Researcher: The target is a DUF190 domain-containing protein from Actinomycetes: MSGRQLNGPALRLTVLVGDNDLWHHRPLATEIVHRAHAAGLAGASVFHGVEGFGASRMVHSARLLSMSEDLPVAVVIVDEADRVRAFLPQLAELVGRGLVTVEQVEVIGGRPTVGESGE

The starting minibinder is: DDEIIPIFVTIEVYQIKDGKIKLLEILDLPGELFEIVKNGGILDIIYIPTKEGLKVIISAYDIKTKKLSVAIEFVKYD

Computed backbone of the complex, before any changes:
């Protein structure tokens, strides 16, 4: 199930939770990642906000800026639209209280310089 | 290796409260910024959670004119 390759139209789900949020005494962000993996989603990444973050090589990207009092954490999941939307009810129940954004993205695979038949 | 590029037309903003998810607002990309991005400009989206809501800063840099265009949206918590 792991390592599904995405290419083309997808949804980017960003769930914003507090840095000190817990689920049964463990970091909530970690549990969200675990649940996403168990649900067969293509991947999940955890980002902590940074102040004064400079420009990056990621063109057409979204970033999270941290306010010191909020110290927000973003868990980012990118997958096909139906999979992302199907995960939302479980995410809502797990998180309890938070914010979610969903936007359209295009996943662009690397150049075929690695060989279409080679691994 | 993969690049994830927003093909941004809308941003759906939801609030989770008491384990239930509710759509707060759908933000449309202003036409001026969309034209810049369509023509190869650089899109950036910044989310800033606050006590009252989510501030969303959307910027588009036109590499030909070297002009930065910015839209600022605020989505109030329910």
């Amino acid at each position: 199930m792991s390592g599904r390759q995405l290419n083309g139209p997808a949804l980017r789900l960003t769930v914003l939770v507090g840095d000190n949020d817990l689920w049964h005494h463990r970091p909530l962000a970690t549990e969200i990642v675990h649940r996403a993996h168990a649900a067969g989603l293509a991947g999940a990444s955890v980002f902590h906000g940074v102040e004064g973050f400079g420009a990056s090589r990621m063109v057409h990207s979204a970033r999270l800026l941290s306010m010191s009092e909020d110290l927000p954490v973003a868990v980012v999941i990118v997958d096909e639209a139906d999979r992302v939307r199907a995960f939302l009810p479980q995410l809502a129940e797990l998180v309890g209280r938070g914010l979610v954004t969903v936007e359209q993205v295009e996943v662009i695979g690397g150049r075929p310089t690695v060989g279409e038949s080679g691994e | 290796d993969d690049e994830i590029i927003p093909i941004f037309v809308t941003i759906e903003v939801y609030q989770i409260k008491d384990g239930k998810i509710k759509l707060l607002e759908i933000l449309d990309l202003p036409g001026e910024l969309f034209e810049i991005v369509k023509n190869g400009g650089i899109l950036d989206i910044i989310y800033i959670p606050t006590k009252e809501g989510l501030k969303v800063i959307i910027s588009a840099y036109d590499i030909k004119t070297k002009k930065l265009s910015v839209a600022i949206e605020f989505v109030k918590y329910d």

Modeller: Every structure and outcome here is computed rather than measured, with effects judged by scoring a predicted interface.

Researcher: The first design puts valine in place of the binder's Ile7 and serine in place of its Tyr47. On the target, Ile7 lies along Gln104 to Glu106, while Tyr47 touches Thr101 and hydrogen-bonds to Glu103 and the Arg63 backbone. What happens?

Modeller: It is predicted to bind far worse, so the starting design remains the baseline. No reliable pose emerges. The smaller side chains may give up needed contacts, but neither mutation can be singled out.

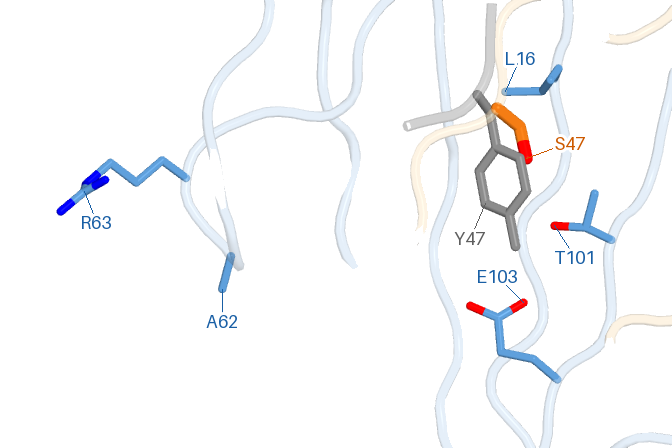
Serine in place of Tyr47 near target Thr101 and Glu103, with the old side chain gray, the new one orange and target residues blue. The close-ups each come from a single predicted structure, whose polar contacts are dashed; the text counts only contacts that most of the models share.

Researcher: What about proline in place of Asp2, which touches target Val107, and valine in place of Ile16, which sits among target Ala92, Val95 to Gly98, and Val100?

Modelller: The score is essentially unchanged, and the baseline stays. Pro2 only grazes the target. Val16 keeps a backbone hydrogen bond to Gly98 but loses Val95 and Val100, suggesting that a slightly smaller branched hydrophobic residue is tolerated.

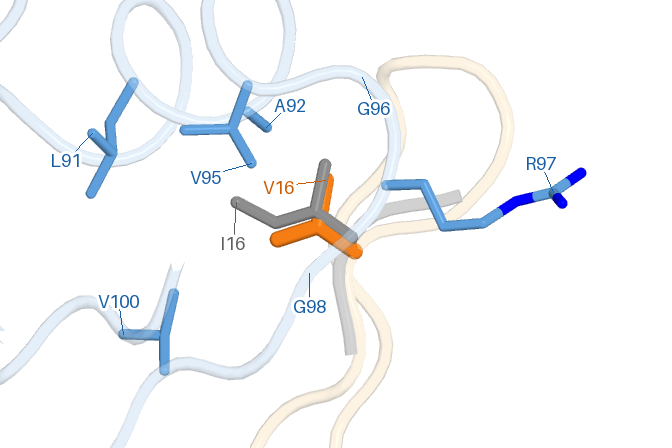
Valine in place of Ile16, with target Ala92, Val95, Gly98 and Val100.

Researcher: And serine in place of that same Ile16, with glutamate in place of Pro6, which rests against target His60 and Ser61?

Modeller: The calculation strongly disfavors it and cannot place the binder with confidence. A small polar serine probably suits the hydrophobic patch poorly, though Glu6 may contribute.

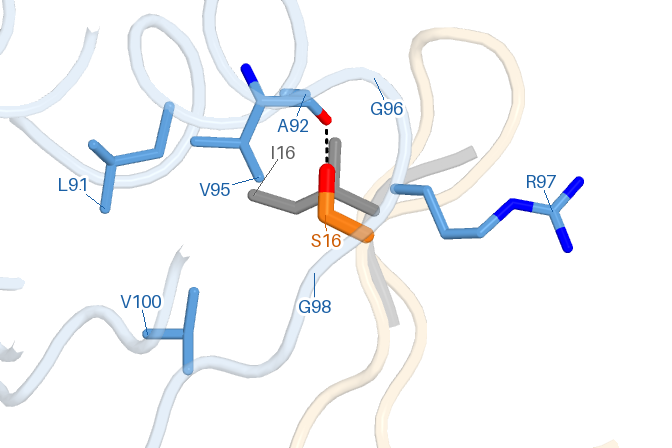
Serine in place of Ile16, with target Leu91, Val95 and Val100.

Researcher: Next is isoleucine in place of Tyr14, which contacts target Val100 and Val102, and glutamine in place of Gly41, which has no stable target contact.

Modeller: This is inferior by the score. Ile14 retains Val100, including their backbone bond, but loses Val102. The pose shifts, and the binder's Glu3 and Ile4 lose contacts. The aromatic ring may be better at spanning both valines.

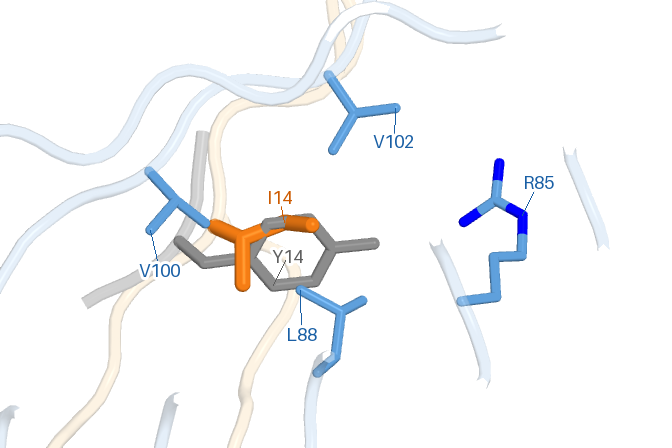
Isoleucine in place of Tyr14, with target Val100 and Val102.

Researcher: How about serine in place of Asp18, whose backbone bonds to target Gly96, and glycine in place of Leu43, which brushes target His60 and Ser61?

Modeller: It is predicted to bind about as well, and the baseline stands. Ser18 keeps the Gly96 bond, plausibly because that bond uses no side chain. Gly43 makes no lasting contact. The binder's Asp44 loses its salt bridge to target Arg63 at no evident net cost.

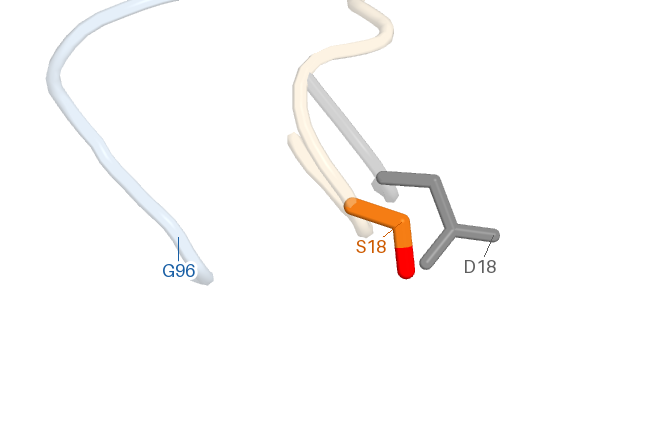
Serine in place of Asp18, beside target Gly96.

Researcher: Now take alanine in place of Phe8, which grazes target Gln104, and tyrosine in place of Gly19, whose backbone bonds to target Gly96.

Modeller: The calculation favors this design, and it becomes the baseline. Ala8 touches target Glu103 and forms a backbone bond with Gln104. Tyr19 keeps the Gly96 bond and covers Leu94 to Gly96, although the binder's Ile16 loses some packing. Either the added strand pairing or the ring's coverage could explain the gain.

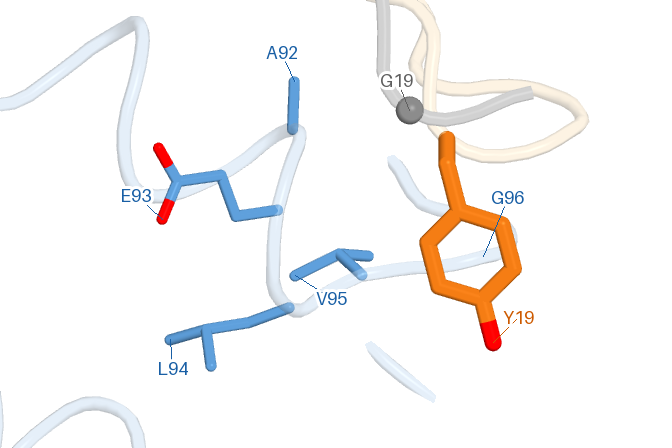
Tyrosine in place of Gly19, with target Leu94, Val95 and Gly96.

Researcher: What of isoleucine in place of Tyr14, over the same target valines, with glutamine in place of Pro49, which touches target Ser68 and Leu71?

Modeller: That is far inferior by the score. Ile14 again loses Val102, Gln49 makes only glancing contacts, and the binder's Tyr19 slips off target Leu94 and Val95. Reduced hydrophobic packing is a likely cause.

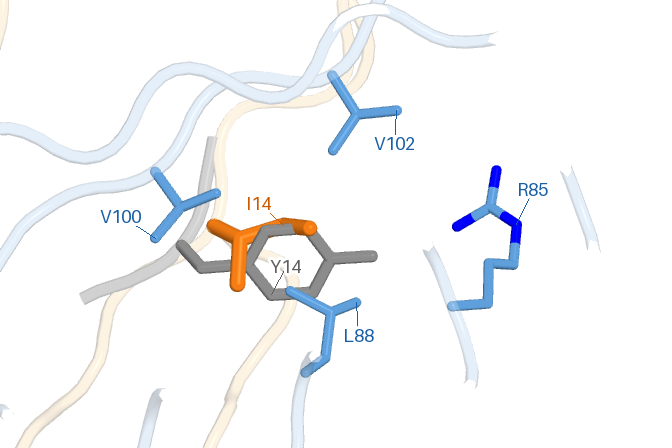
Isoleucine in place of Tyr14, with target Leu88, Val100 and Val102.

Researcher: Consider phenylalanine in place of Ile16, now against target Val95, Gly98 and Val100, and histidine in place of Ile45, which touches target Glu103.

Modeller: Predicted binding is much worse, with no dependable pose. The ring may be too bulky for the space isoleucine occupies, but His45 could also be responsible.

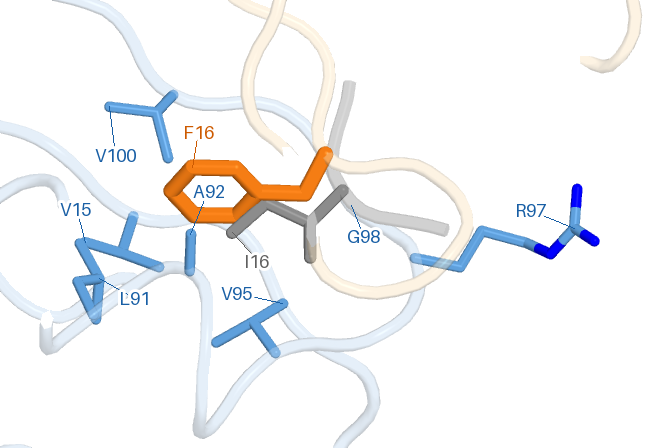
Phenylalanine in place of Ile16, with target Leu91, Val95 and Val100.

Researcher: And leucine in place of Ile4, which contacts target Val78 and Val105, with proline in place of Asp44, the salt-bridge partner of target Arg63?

Modeller: The pair is disfavored by the calculation. Neither new residue holds a target contact, so the loss could reflect the missing packing, the missing charge pair or both.

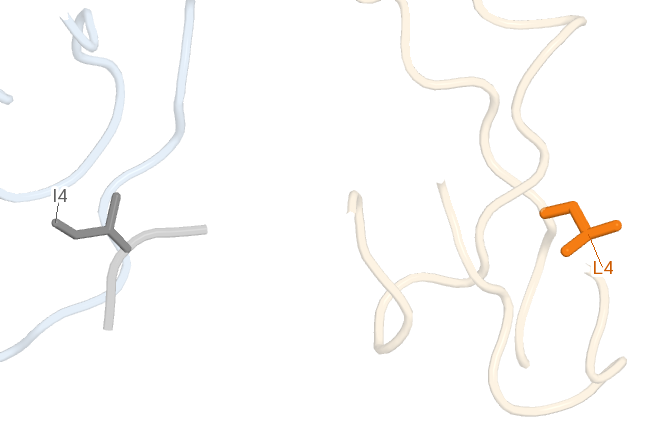
Leucine in place of Ile4, with the old binder overlaid on the new pose and no target residue close enough to draw.

Researcher: Next comes tryptophan in place of Pro6, which lightly touches target Arg12, His60, Gln104 and Val105, and glutamine in place of Ser59, which has no stable contact.

Modeller: It is predicted to bind better and becomes the baseline. The pose shifts: Trp6 forms a backbone bond with target Glu106 and the binder's Ile11 reaches target Glu103, while its Glu3 and Ile4 lose earlier contacts. Gln59 stays unengaged. Replacing proline supplies a backbone NH, which may help strand pairing, though the two mutations are not separated.

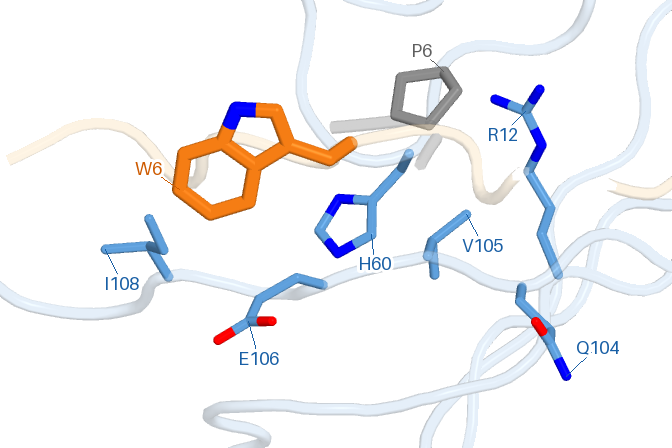
Tryptophan in place of Pro6, with target Gln104, Val105 and Glu106.

Researcher: What about glutamate in place of Asp44, which now touches target Gly54 and hydrogen-bonds to Ser56, and methionine in place of Ile48, currently without a lasting contact?

Modeller: By the score it is far inferior, and its pose is uncertain. Glutamate may be too long for that polar contact, or methionine may disturb the binder's own strand; there are no reliable contacts to decide it.

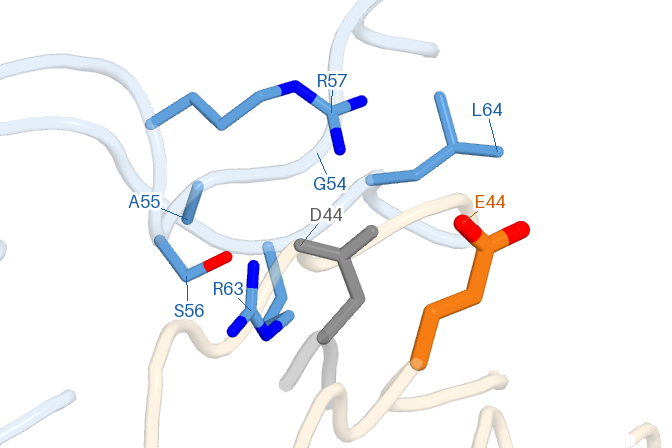
Glutamate in place of Asp44, overlaid on the earlier pose near target Gly54 and Ser56.

Researcher: Then proline in place of Trp6 and proline in place of Ala8? Their backbones bond to target Glu106 and Gln104, respectively.

Modeller: The calculation heavily disfavors this. Both bonds vanish, the pose moves, and the prolines only skim the target. Proline lacks an amide hydrogen and restricts the backbone, so it probably disrupts the pairing of strands.

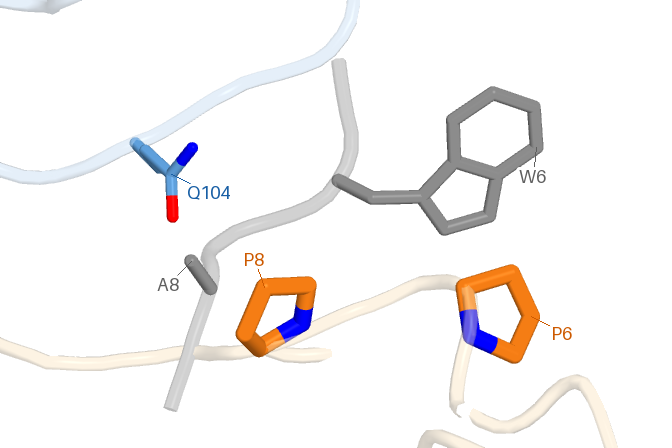
Prolines in place of Trp6 and Ala8 near target Gln104, with the old binder overlaid on the new pose.

Researcher: Take serine in place of Asp1, which brushes target Gly110 and Arg111, and leucine in place of Ile21, which just reaches target Leu88, Ala92 and Val100.

Modeller: This design is superior by the score and is the new baseline. Ser1 has no stable contact, Leu21 settles against Val100, and the binder's Pro49 gains target Leu99. Leucine's shape may fit better, although an effect of Ser1 cannot be excluded.

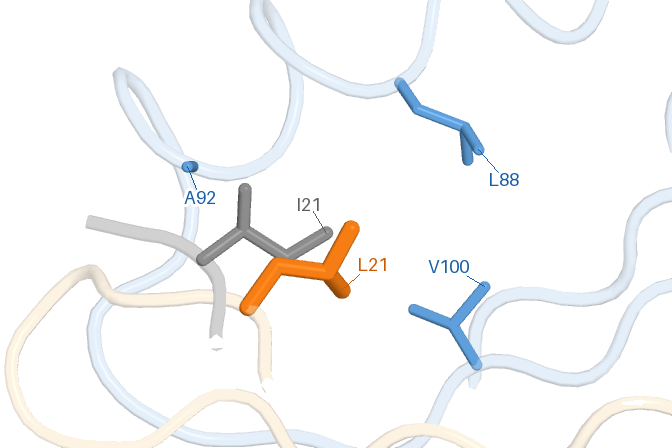
Leucine in place of Ile21, with target Leu88, Ala92 and Val100.

Researcher: How about tyrosine in place of Phe34, which grazes target Glu106, and isoleucine in place of Tyr47, which now hydrogen-bonds to target Thr101 and Glu103?

Modeller: It is predicted to bind much worse. Tyr34 gains a hydrogen bond to Glu106, and Ile47 still touches Thr101, but position 47's hydrogen bonds are gone. Hydrophobic contact alone seems insufficient at this polar spot.

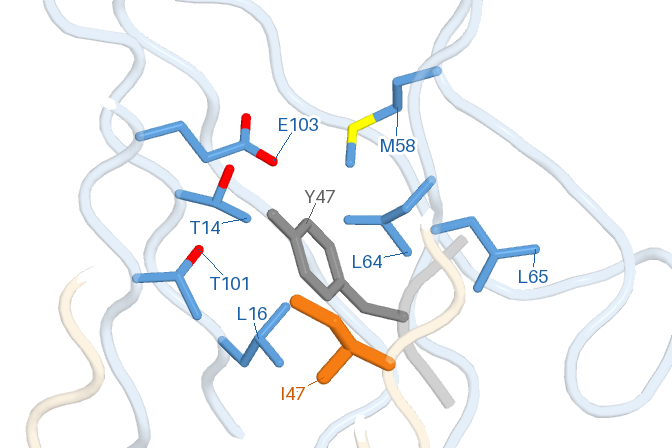
Isoleucine in place of Tyr47, with target Thr101 and Glu103.

Researcher: And arginine in place of Ile16, which nestles against target Leu91, Val95, Gly98 and Val100, with isoleucine in place of Lys17, which skims target Gly96?

Modeller: That design is strongly disfavored by the calculation. Arg16 hydrogen-bonds to the target backbone at Ala92 and Val95 but loses Leu91, Gly98 and Val100, and Ile17 makes no lasting contact. The new bonds apparently cannot replace hydrophobic packing and strand pairing.

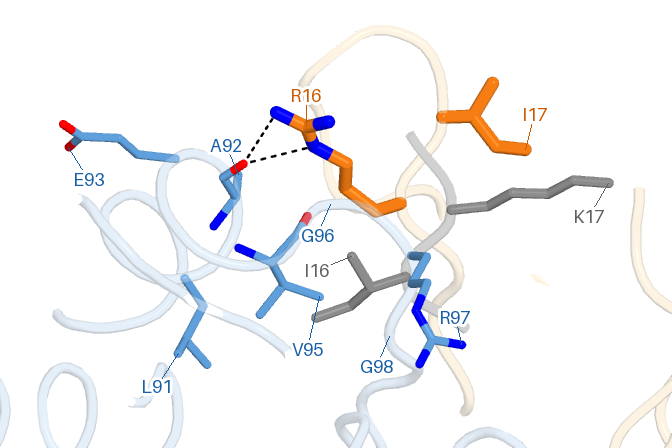
Arginine in place of Ile16 and isoleucine in place of Lys17, with target Ala92, Val95 and Gly96.

Researcher: What of valine in place of Ile5, whose backbone bonds to target Ile108, and leucine in place of Tyr47, the partner of target Thr101 and Glu103?

Modeller: The result is far inferior by the score. Leu47 touches target Leu16 and Thr101 without hydrogen-bonding. Val5 bonds to target Glu106 instead, and the binder's Ile7 and Val9 lose their backbone bonds. Both the slipped pairing and the missing hydroxyl may matter.

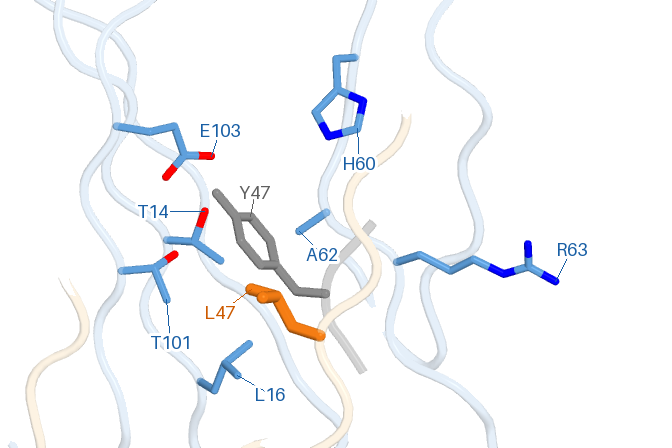
Leucine in place of Tyr47, with target Leu16, Thr101 and Glu103.

Researcher: Consider histidine in place of Asp18 and leucine in place of Tyr19. Both old residues bond to the target's Gly96 backbone, and Tyr19 covers Leu94 to Gly96.

Modeller: Binding is predicted to be far worse. His18 disengages and Leu19 rests on target Glu93 instead, so both Gly96 bonds are lost. The loop probably no longer sits properly at the end of the target's helix.

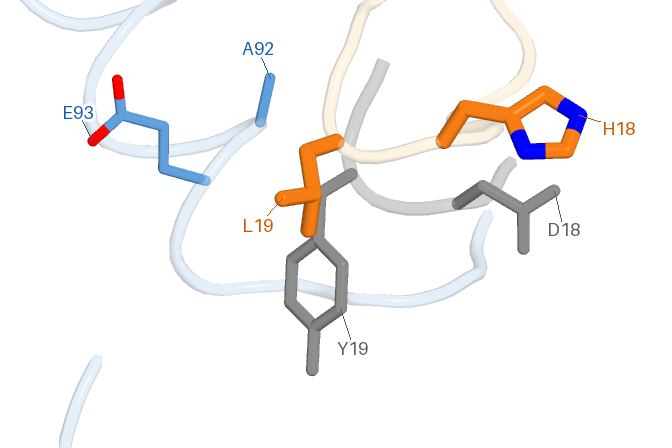
Leucine in place of Tyr19 and histidine in place of Asp18 near target Ala92 and Glu93, with the old binder overlaid on the new pose.

Researcher: And methionine in place of Ile16, in the patch around target Val95, with serine in place of Tyr47, which bonds to target Thr101 and Glu103?

Modeller: The calculation disfavors it by a wide margin and yields no trustworthy pose. Serine is probably too short to reach tyrosine's partners, while methionine's own effect remains unknown.

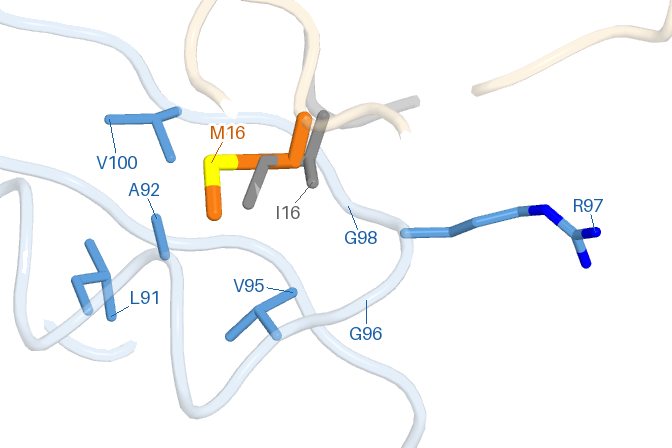
Methionine in place of Ile16, with target Leu91, Val95 and Val100.

Researcher: Which design is best overall?

Modeller: The one with serine in place of Asp1, tryptophan in place of Pro6, alanine in place of Phe8, tyrosine in place of Gly19, leucine in place of Ile21 and glutamine in place of Ser59. It is predicted to bind far better than the start, with a confidently modelled interface: SDEIIWIAVTIEVYQIKDYKLKLLEILDLPGELFEIVKNGGILDIIYIPTKEGLKVIIQAYDIKTKKLSVAIEFVKYD

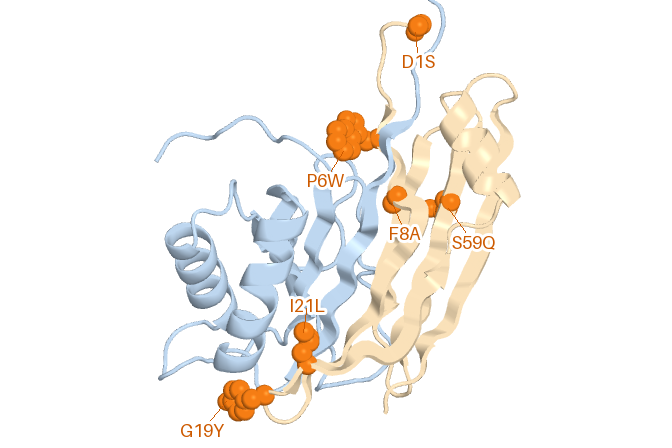
The whole final complex, with the target pale blue, the binder pale orange and side chains that differ from the start as orange spheres.

Researcher: So what does this target want from a binder?

Modeller: The predictions favor a binder strand, roughly Ile5 to Ile16, that pairs its backbone with target Gly98 to Ile108. Along it, Trp6 covers target Val105 and Val107, Glu12 forms a salt bridge with target Arg85, and aromatic Tyr14 spans target Val100 and Val102.

They also favor a branched hydrophobic residue at binder position 16, tyrosine at 19 against target Leu94 to Gly96, and leucine at 21 beside target Val100. At position 47 they favor tyrosine, which combines packing with hydrogen bonds to target Thr101 and Glu103.

They argue against prolines in the pairing strand, polar or bulky residues at 16, removing the rings at 14 and 47, and loop changes that lose the bonds to target Gly96. Because the mutations come in pairs, each single-position preference remains an inference.